# Replacements in a nanobody directed at a Bacillota response regulator

A tryptophan at the end of a β-strand was the most distinctive residue of the site examined here, on a two-component response regulator from Bacillota (the sequence may represent a single domain). The binder was a 113-residue nanobody. All structures and outcomes were computed predictions, and no binding was measured.

Target sequence: MNRLAYKNRSEVGFIDFDKIIFIEKLQNKTIIHTKNNEIEIHSSLNSVYDKLDKEIFIRTHRSYIVNINHIKKIIPWGQKTYRIIFKGIDEDALFSYERYKDFKDKVCQF

Starting nanobody: QVQLVESGGGLVQPGRSLRLSCAASGYTISGSPSAWYRQAPGKQRELVASIFDADEIDYADSVKGRFTISRDNGKNTVYLQMNSLKPEDTAVYYCNVGIRKYWGQGTQVTVSS

The predicted pose of the binder on its target:
């Protein structure tokens, strides 16, 4: 199935994986970012990640899950962290150094 | 409704210290990334220091060992302690929360004889 089922205070909903740009843990809330809106959900980031297609989504940081198909570029932010820049939105996510190293070894061969 | 107010900038001689403060309102800084950036005239804005949690702190090479980022979640405030200031540290310093999402107005730091 190519959709994430979610629940929050207002609704039980479904969102296609390709509409999800990234998901973050922010101030004890889990927030799905799409091109047009942000959806707060009651599930933890770990619980959400377990439901996602691991061919499409990666856990880039303890506070971020990212859809690889929406990544525009990945650039250094500091010594130990990378900034993930997306197509079509101005919000960024983070890639931890250790997870980026593993990701680069698997997909980019640079 | 999100406001970031920087303070603590000024004119100082080389080798001296300053402490910048960034008080946030309308946004809770605990559990989210915070950062200090700076921009010297004619240059691009650059990351100086970032803090996510107590163990996810990062610094630009040019300030490592001299600057310390910290925050007080109870006061909803981010700090930058700047020691051993050099003329090259002269810039407008900007507080940022939410990975480039919310910005302060900037505070001038000038290091000059």
């Amino acid at each position: 199935m190519n959709r994430l089922a979610y629940k929050n205070r207002s609704e039980v909903g479904f969102i296609d994986f390709d509409k999800i740009i990234f998901i973050e843990k922010l101030q004890n809330k889990t927030i799905i970012h799409t091109k047009n809106n942000e959806i707060e959900i009651h599930s933890s980031l770990n619980s959400v990640y377990d439901k996602l297609d691991k061919e499409i989504f990666i856990r880039t940081h303890r506070s971020y899950i990212v859809n690889i198909n929406h990544i525009k570029k990945i650039i250094p932010w500091g010594q130990k962290t990378y900034r993930i820049i997306f197509k079509g939105i101005d919000e960024d996510a983070l890639f931890s150094y250790e997870r980026y190293k593993d990701f680069k070894d698997k997909v980019c061969q640079f | 409704q999100v406001q970031l107010v920087e303070s603590g900038g000024g004119l100082v001689q080389p080798g001296r210290s300053l402490r910048l403060s960034c008080a946030a309102s309308g946004y809770t800084i605990s559990g989210s990334p915070s950062a200090w950036y700076r921009q010297a005239p004619g240059k691009q804005r650059e990351l100086v220091a970032s803090i996510f949690d107590a163990d996810e702190i990062d610094y630009a090479d040019s300030v490592k060992g001299r600057f310390t980022i910290s925050r007080d979640n109870g006061k909803n405030t981010v700090y930058l302690q700047m020691n051993s200031l050099k003329p090259e540290d002269t810039a407008v310093y900007y507080c940022n929360v939410g990975i480039r999402k919310y910005w302060g107005q900037g505070t001038q730091v000038t290091v000059s004889s």

Numbering is sequential along each chain and follows no antibody scheme. In the starting model, binder Tyr37, Leu47 and Ser50 surrounded that tryptophan, target Trp77. CDR1 reached target Gln27, CDR2 met target His61 to Ser63 and Gly78 to Lys80, and CDR3 lay against target Arg83 and Asp92 to Leu94. Each variant was made from, and compared with, the running best, initially the starting nanobody.

## S32W

For the binder in complex with the target, S32W was predicted to reduce affinity. Ser32 in CDR1 had only grazed target Leu26 and Gln27. The tryptophan could not be placed with confidence, so the contacts offered no explanation.

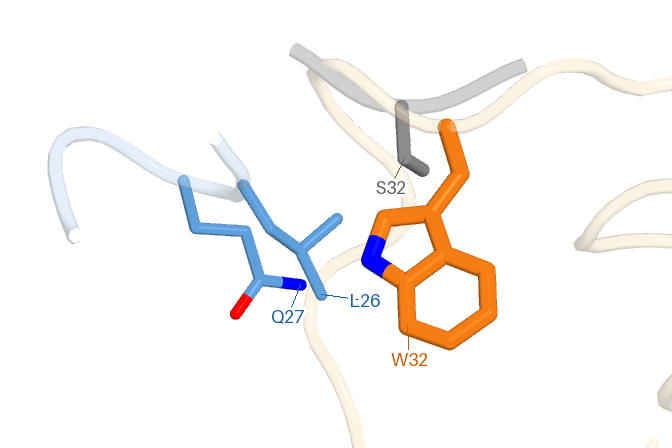
S32W near target Leu26 and Gln27, with the old side chain in gray, the new one in orange and target residues in blue. Only one of the repeated predictions is pictured each time, with dashes for its possible hydrogen bonds; the description keeps to bonds found in a majority of the models.

## G98R

In predicted binding, G98R made the binder far superior to the running best. Gly98 in CDR3 had no stable target contact, whereas arginine formed salt bridges with target Glu24 and Glu91. Its long, cationic side chain probably exploited an acidic patch that glycine could not reach. Binder Thr28, Ile99 and Arg100 also gained contacts with target Gln27, Arg83 and Asp90, respectively. This variant became the running best.

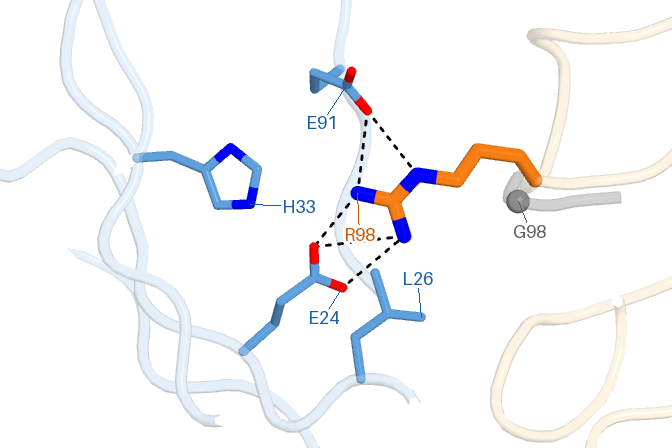
G98R with target Glu24, Leu26, His33 and Glu91.

## G31H

For modeled binding, G31H was detrimental. Like Gly31, the histidine only skimmed target Leu26 and Gln27. Binder Tyr27 and Arg98 gained contacts, but Thr28 lost its packing with target Gln27, and Arg100 its contacts with target Asp90 and Asp92. The added bulk in CDR1 may have shifted the interface.

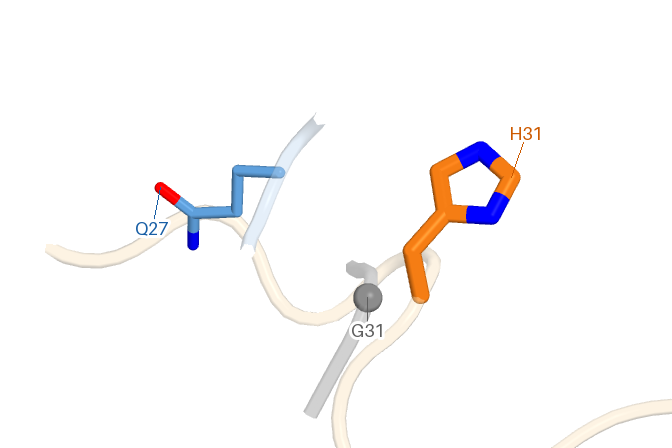
G31H beside target Gln27.

## I99L

With I99L applied, predicted binding went up. Leucine at this CDR3 position kept the contacts of isoleucine with target Arg83, Asp92 and Leu94, and exchanged Ala93 for Trp77. Moving the side-chain branch away from the backbone may have eased the fit. G98R/I99L became the running best.

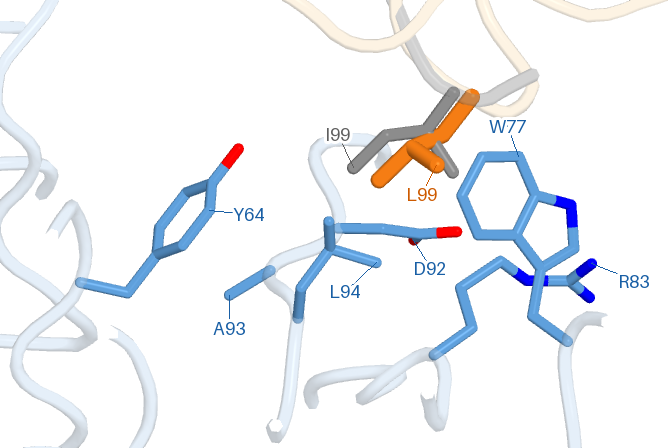
I99L among target Tyr64, Trp77, Arg83, Asp92, Ala93 and Leu94.

## S30N

When modeled, S30N appeared to leave binding unaffected. This CDR1 position formed a backbone hydrogen bond with target Gln27 as either serine or asparagine. The replacement was not retained.

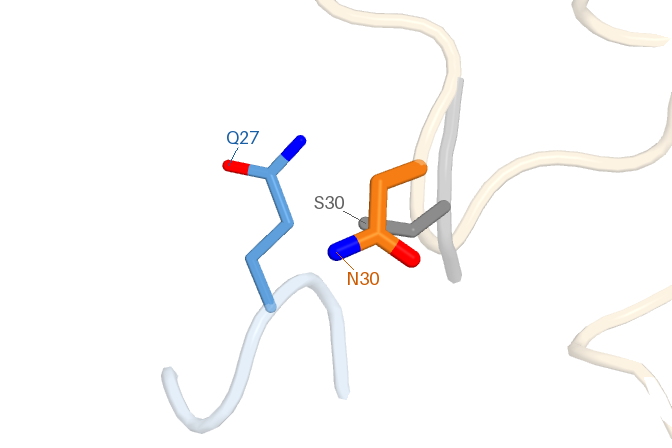
S30N beside target Gln27.

## S30A

S30A was predicted to be binding-neutral. The backbone hydrogen bond to target Gln27 survived removal of the hydroxyl, suggesting that the serine side chain contributed little. The running best was unchanged.

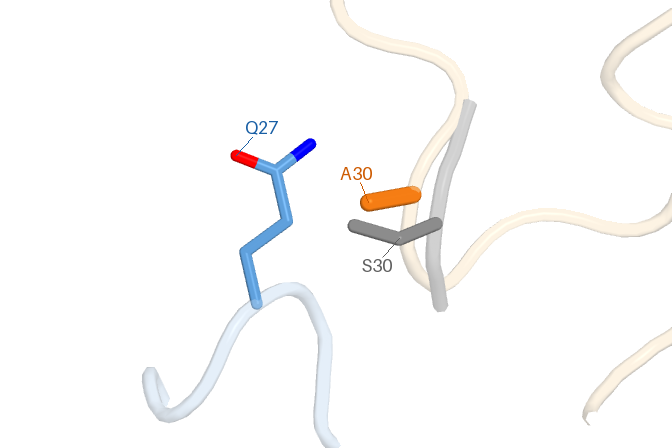
S30A beside target Gln27.

## P33G

The P33G variant had lower predicted affinity for the target. Pro33 in CDR1 had rested against target Trp77, which glycine scarcely reached. Binder Ile57 lost its backbone hydrogen bond to target Lys80, and Leu99 traded target Arg83 for Ala93. Proline probably supplied both a nonpolar surface for the indole and rigidity for the loop.

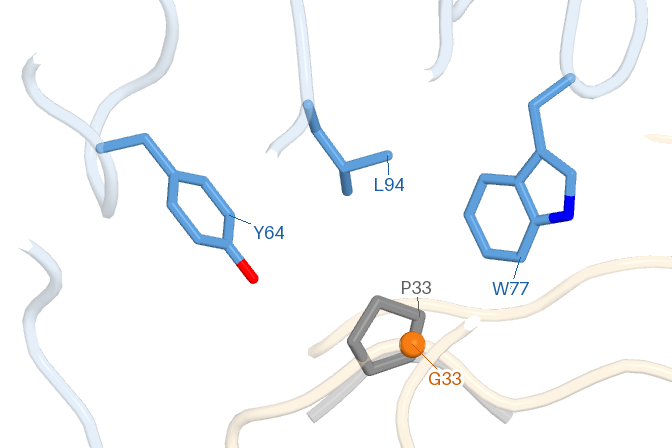
P33G with target Tyr64, Trp77 and Leu94.

## E56D

E56D presumably made the binder inferior to the running best in modeled binding. Glu56 in CDR2 had hydrogen-bonded to and lain against target His61 while pairing with target Arg62. Aspartate kept only the salt bridge, and binder Asp55 lost its own to Arg62. The extra methylene of glutamate seemed necessary to engage both target residues.

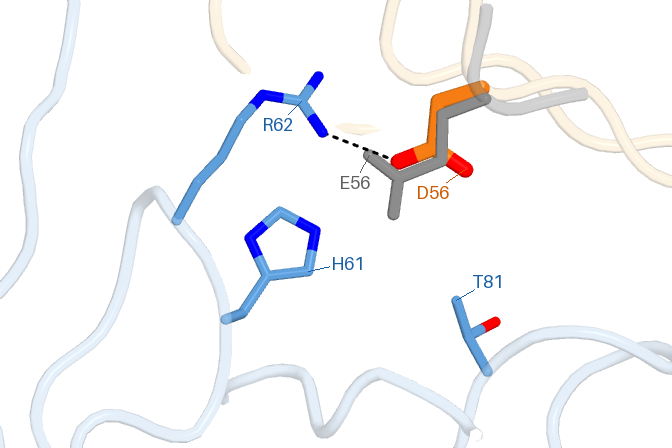
E56D with target His61, Arg62 and Thr81.

## A35V

For predicted binding, A35V was detrimental. Valine pressed against target Trp77, which Ala35 in CDR1 had merely brushed. However, binder Ile57 and Asp58 lost contacts with target Lys80, as did Leu99 with target Arg83. Extra bulk beside the tryptophan may have wedged nearby surfaces apart.

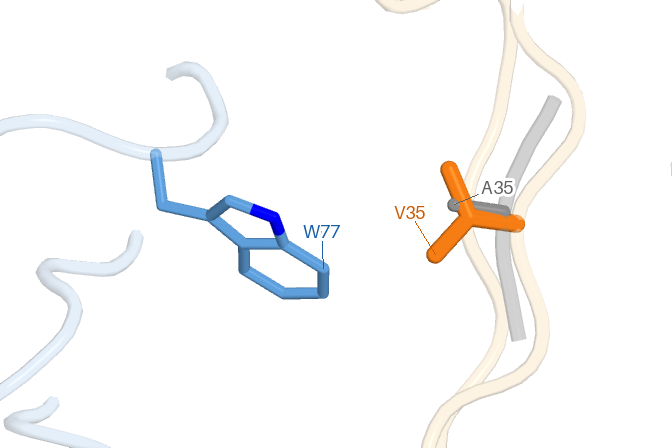
A35V beside target Trp77.

## D53E

With D53E, computed binding stayed flat. Asp53 in CDR2 had formed a salt bridge with target Arg62, whereas glutamate simply lay against that residue. The ion pair may have been redundant, since binder Asp55 and Glu56 also engaged Arg62. Asp53 was kept.

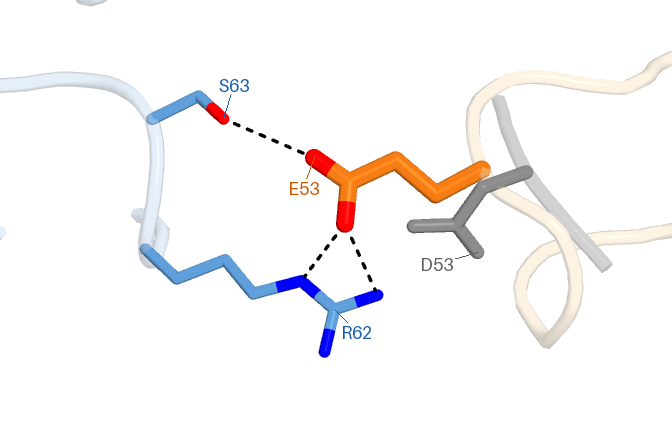
D53E with target Arg62 and Ser63.

## K101P

In the model, K101P appeared to impair binding severely. Lys101 in CDR3 had made packing and ionic contacts with target Glu91, and proline made no lasting contact. Binder Arg98 also lost its bridge to Glu91, while Arg100 and Ile57 lost contacts with target Arg83 and Lys80, respectively. Proline probably both removed a useful charge and distorted the loop.

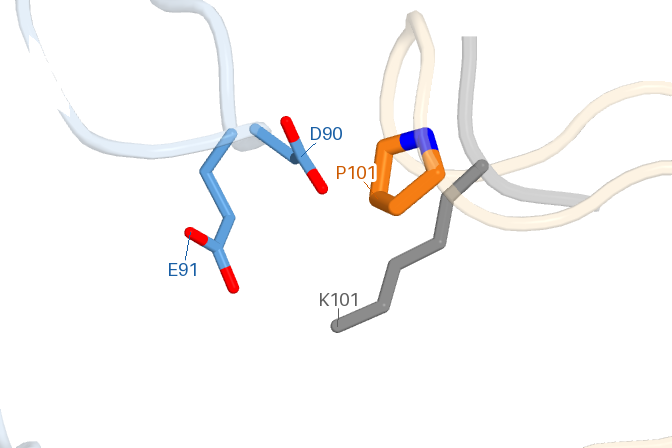
K101P near target Asp90 and Glu91.

## S30T

S30T was neither a gain nor a loss for predicted binding. Threonine preserved the backbone hydrogen bond to target Gln27, as asparagine and alanine had, consistent with an interaction indifferent to these side chains. Ser30 was kept.

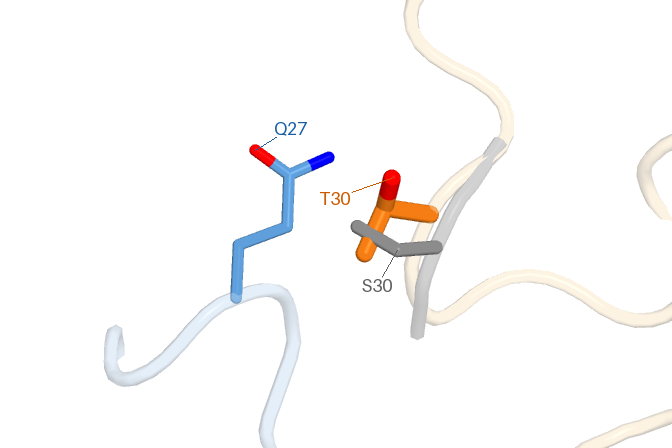
S30T beside target Gln27.

## R100F

The R100F variant was predicted to reduce affinity sharply. Arg100 in CDR3 had formed a salt bridge with target Asp92, despite lying near the like charge of target Arg83. Phenylalanine touched both and reached target Trp77, but could not form the ion pair. Binder Ser30, Pro33 and Asp55 lost contacts with target Gln27, Trp77 and Arg62, respectively. New nonpolar contacts, including those of binder Arg98 and Leu99, apparently did not compensate.

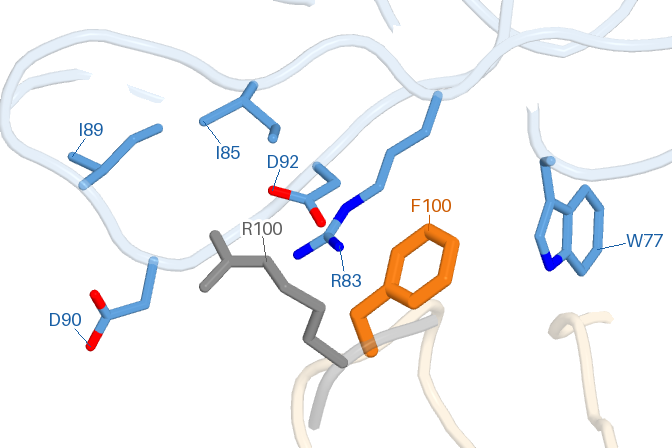
R100F with target Trp77, Arg83, Ile85, Ile89, Asp90 and Asp92.

## Y59L

In predicted binding, Y59L left the binder on par with the running best. Both side chains at this CDR2 position made only marginal contact with target Gln79, so little was probably at stake. The replacement was not carried forward.

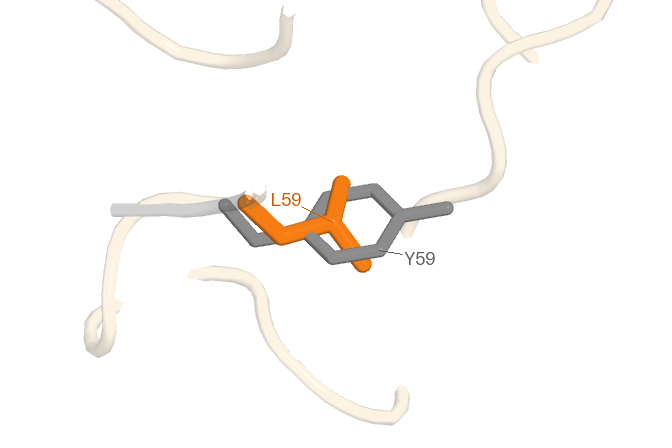
Y59L, with no target residue near enough to be drawn.

## D53G

For modeled binding, D53G was neutral. Glycine gave up the salt bridge to target Arg62 and made no persistent contact in its place. Together with D53E, this suggested that the neighboring CDR2 acids sufficed. The running best was unchanged.

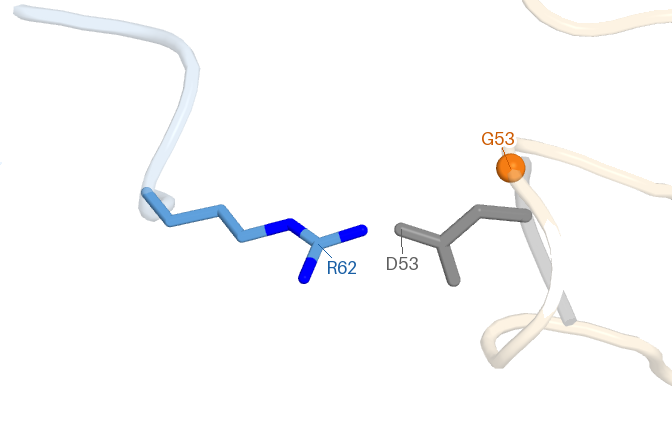
D53G near target Arg62.

## F52T

With F52T, predicted binding went down. Phe52 in CDR2 had spanned target His61, Ser63 and Leu94, of which the smaller threonine reached only Leu94. Binder Asp53 and Ala54 found new contacts, but Asp53 and Asp55 lost their bridges to target Arg62, and Ser30 its hydrogen bond to target Gln27. The aromatic ring probably filled this surface and helped position the loop.

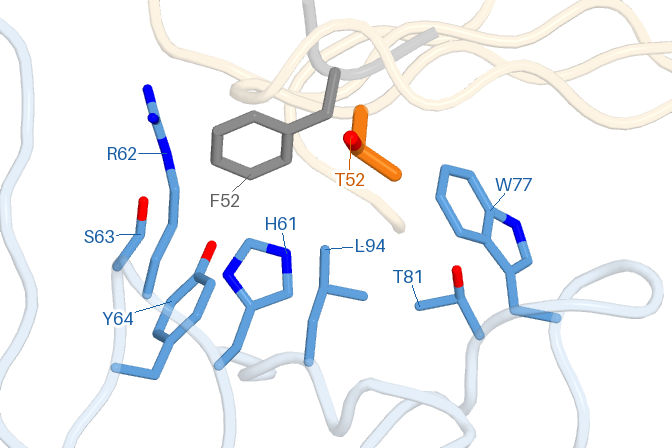
F52T among target His61, Arg62, Ser63, Tyr64, Trp77, Thr81 and Leu94.

## L99S

When modeled, L99S appeared to leave binding essentially unaltered. Serine gave up the contacts of leucine with target Trp77, Arg83 and Leu94 but hydrogen-bonded to target Asp92, against which binder Arg100 no longer packed. The polar bond may have offset the lost packing, so hydrophobic bulk did not seem essential here. Leu99 was kept.

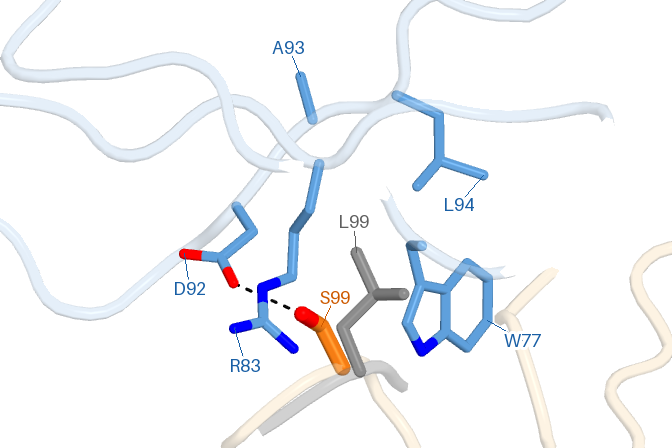
L99S among target Trp77, Arg83, Asp92, Ala93 and Leu94.

## G31M

G31M was a large loss for predicted binding. Methionine settled against target Leu26 and Gln27, in a region that glycine had only skirted, but binder Thr28 and Ser30 both lost their backbone hydrogen bonds to Gln27. As with histidine, a large side chain here seemed to disturb the seating of CDR1.

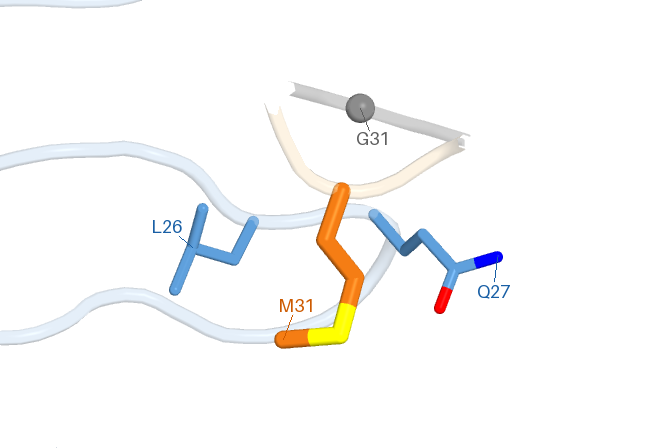
G31M with target Leu26 and Gln27.

## The final design

The best design overall was G98R/I99L. Its predicted binding was far better than that of the starting nanobody, and its interface was modeled with moderate confidence.

Final sequence: QVQLVESGGGLVQPGRSLRLSCAASGYTISGSPSAWYRQAPGKQRELVASIFDADEIDYADSVKGRFTISRDNGKNTVYLQMNSLKPEDTAVYYCNVRLRKYWGQGTQVTVSS

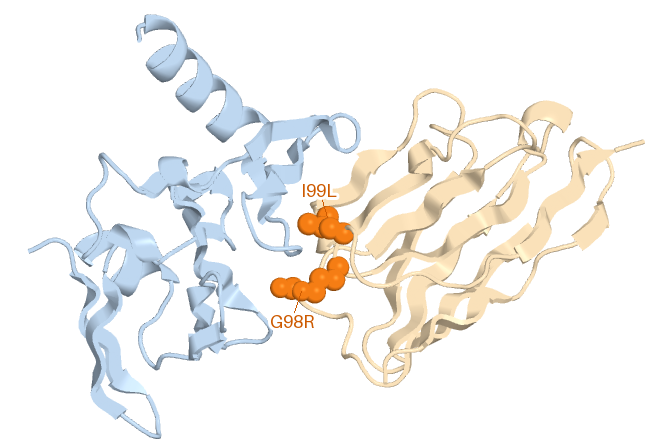
The whole final complex, with the target in pale blue, the binder in pale orange and side chains that differ from the start as orange spheres.

## What the predictions favored at this site

The predictions favored a cationic CDR3 facing the target's acidic residues: binder Arg98 for Glu24 and Glu91, Arg100 for Asp92, and Lys101 for Glu91. At binder position 99, leucine was preferred to isoleucine, and serine did about as well as leucine.

Around target Trp77, the models favored binder Pro33 and a small Ala35. Binder Tyr37, Leu47 and Ser50 also contacted it but were never varied, nor were Asp58 and Asp61, which engaged the target's Gln79 loop. In CDR2, the preference was for aromatic Phe52 against target His61, Ser63 and Leu94, and for Glu56, long enough to engage both His61 and Arg62. Binder positions 30, 53 and 59 tolerated every replacement tried.

The predictions argued against bulk at binder positions 31, 32 and 35, smaller side chains at 33, 52 and 56, and replacing the CDR3 charges with phenylalanine or proline. Added local packing tended to be unfavorable when it cost hydrogen bonds or salt bridges across the interface.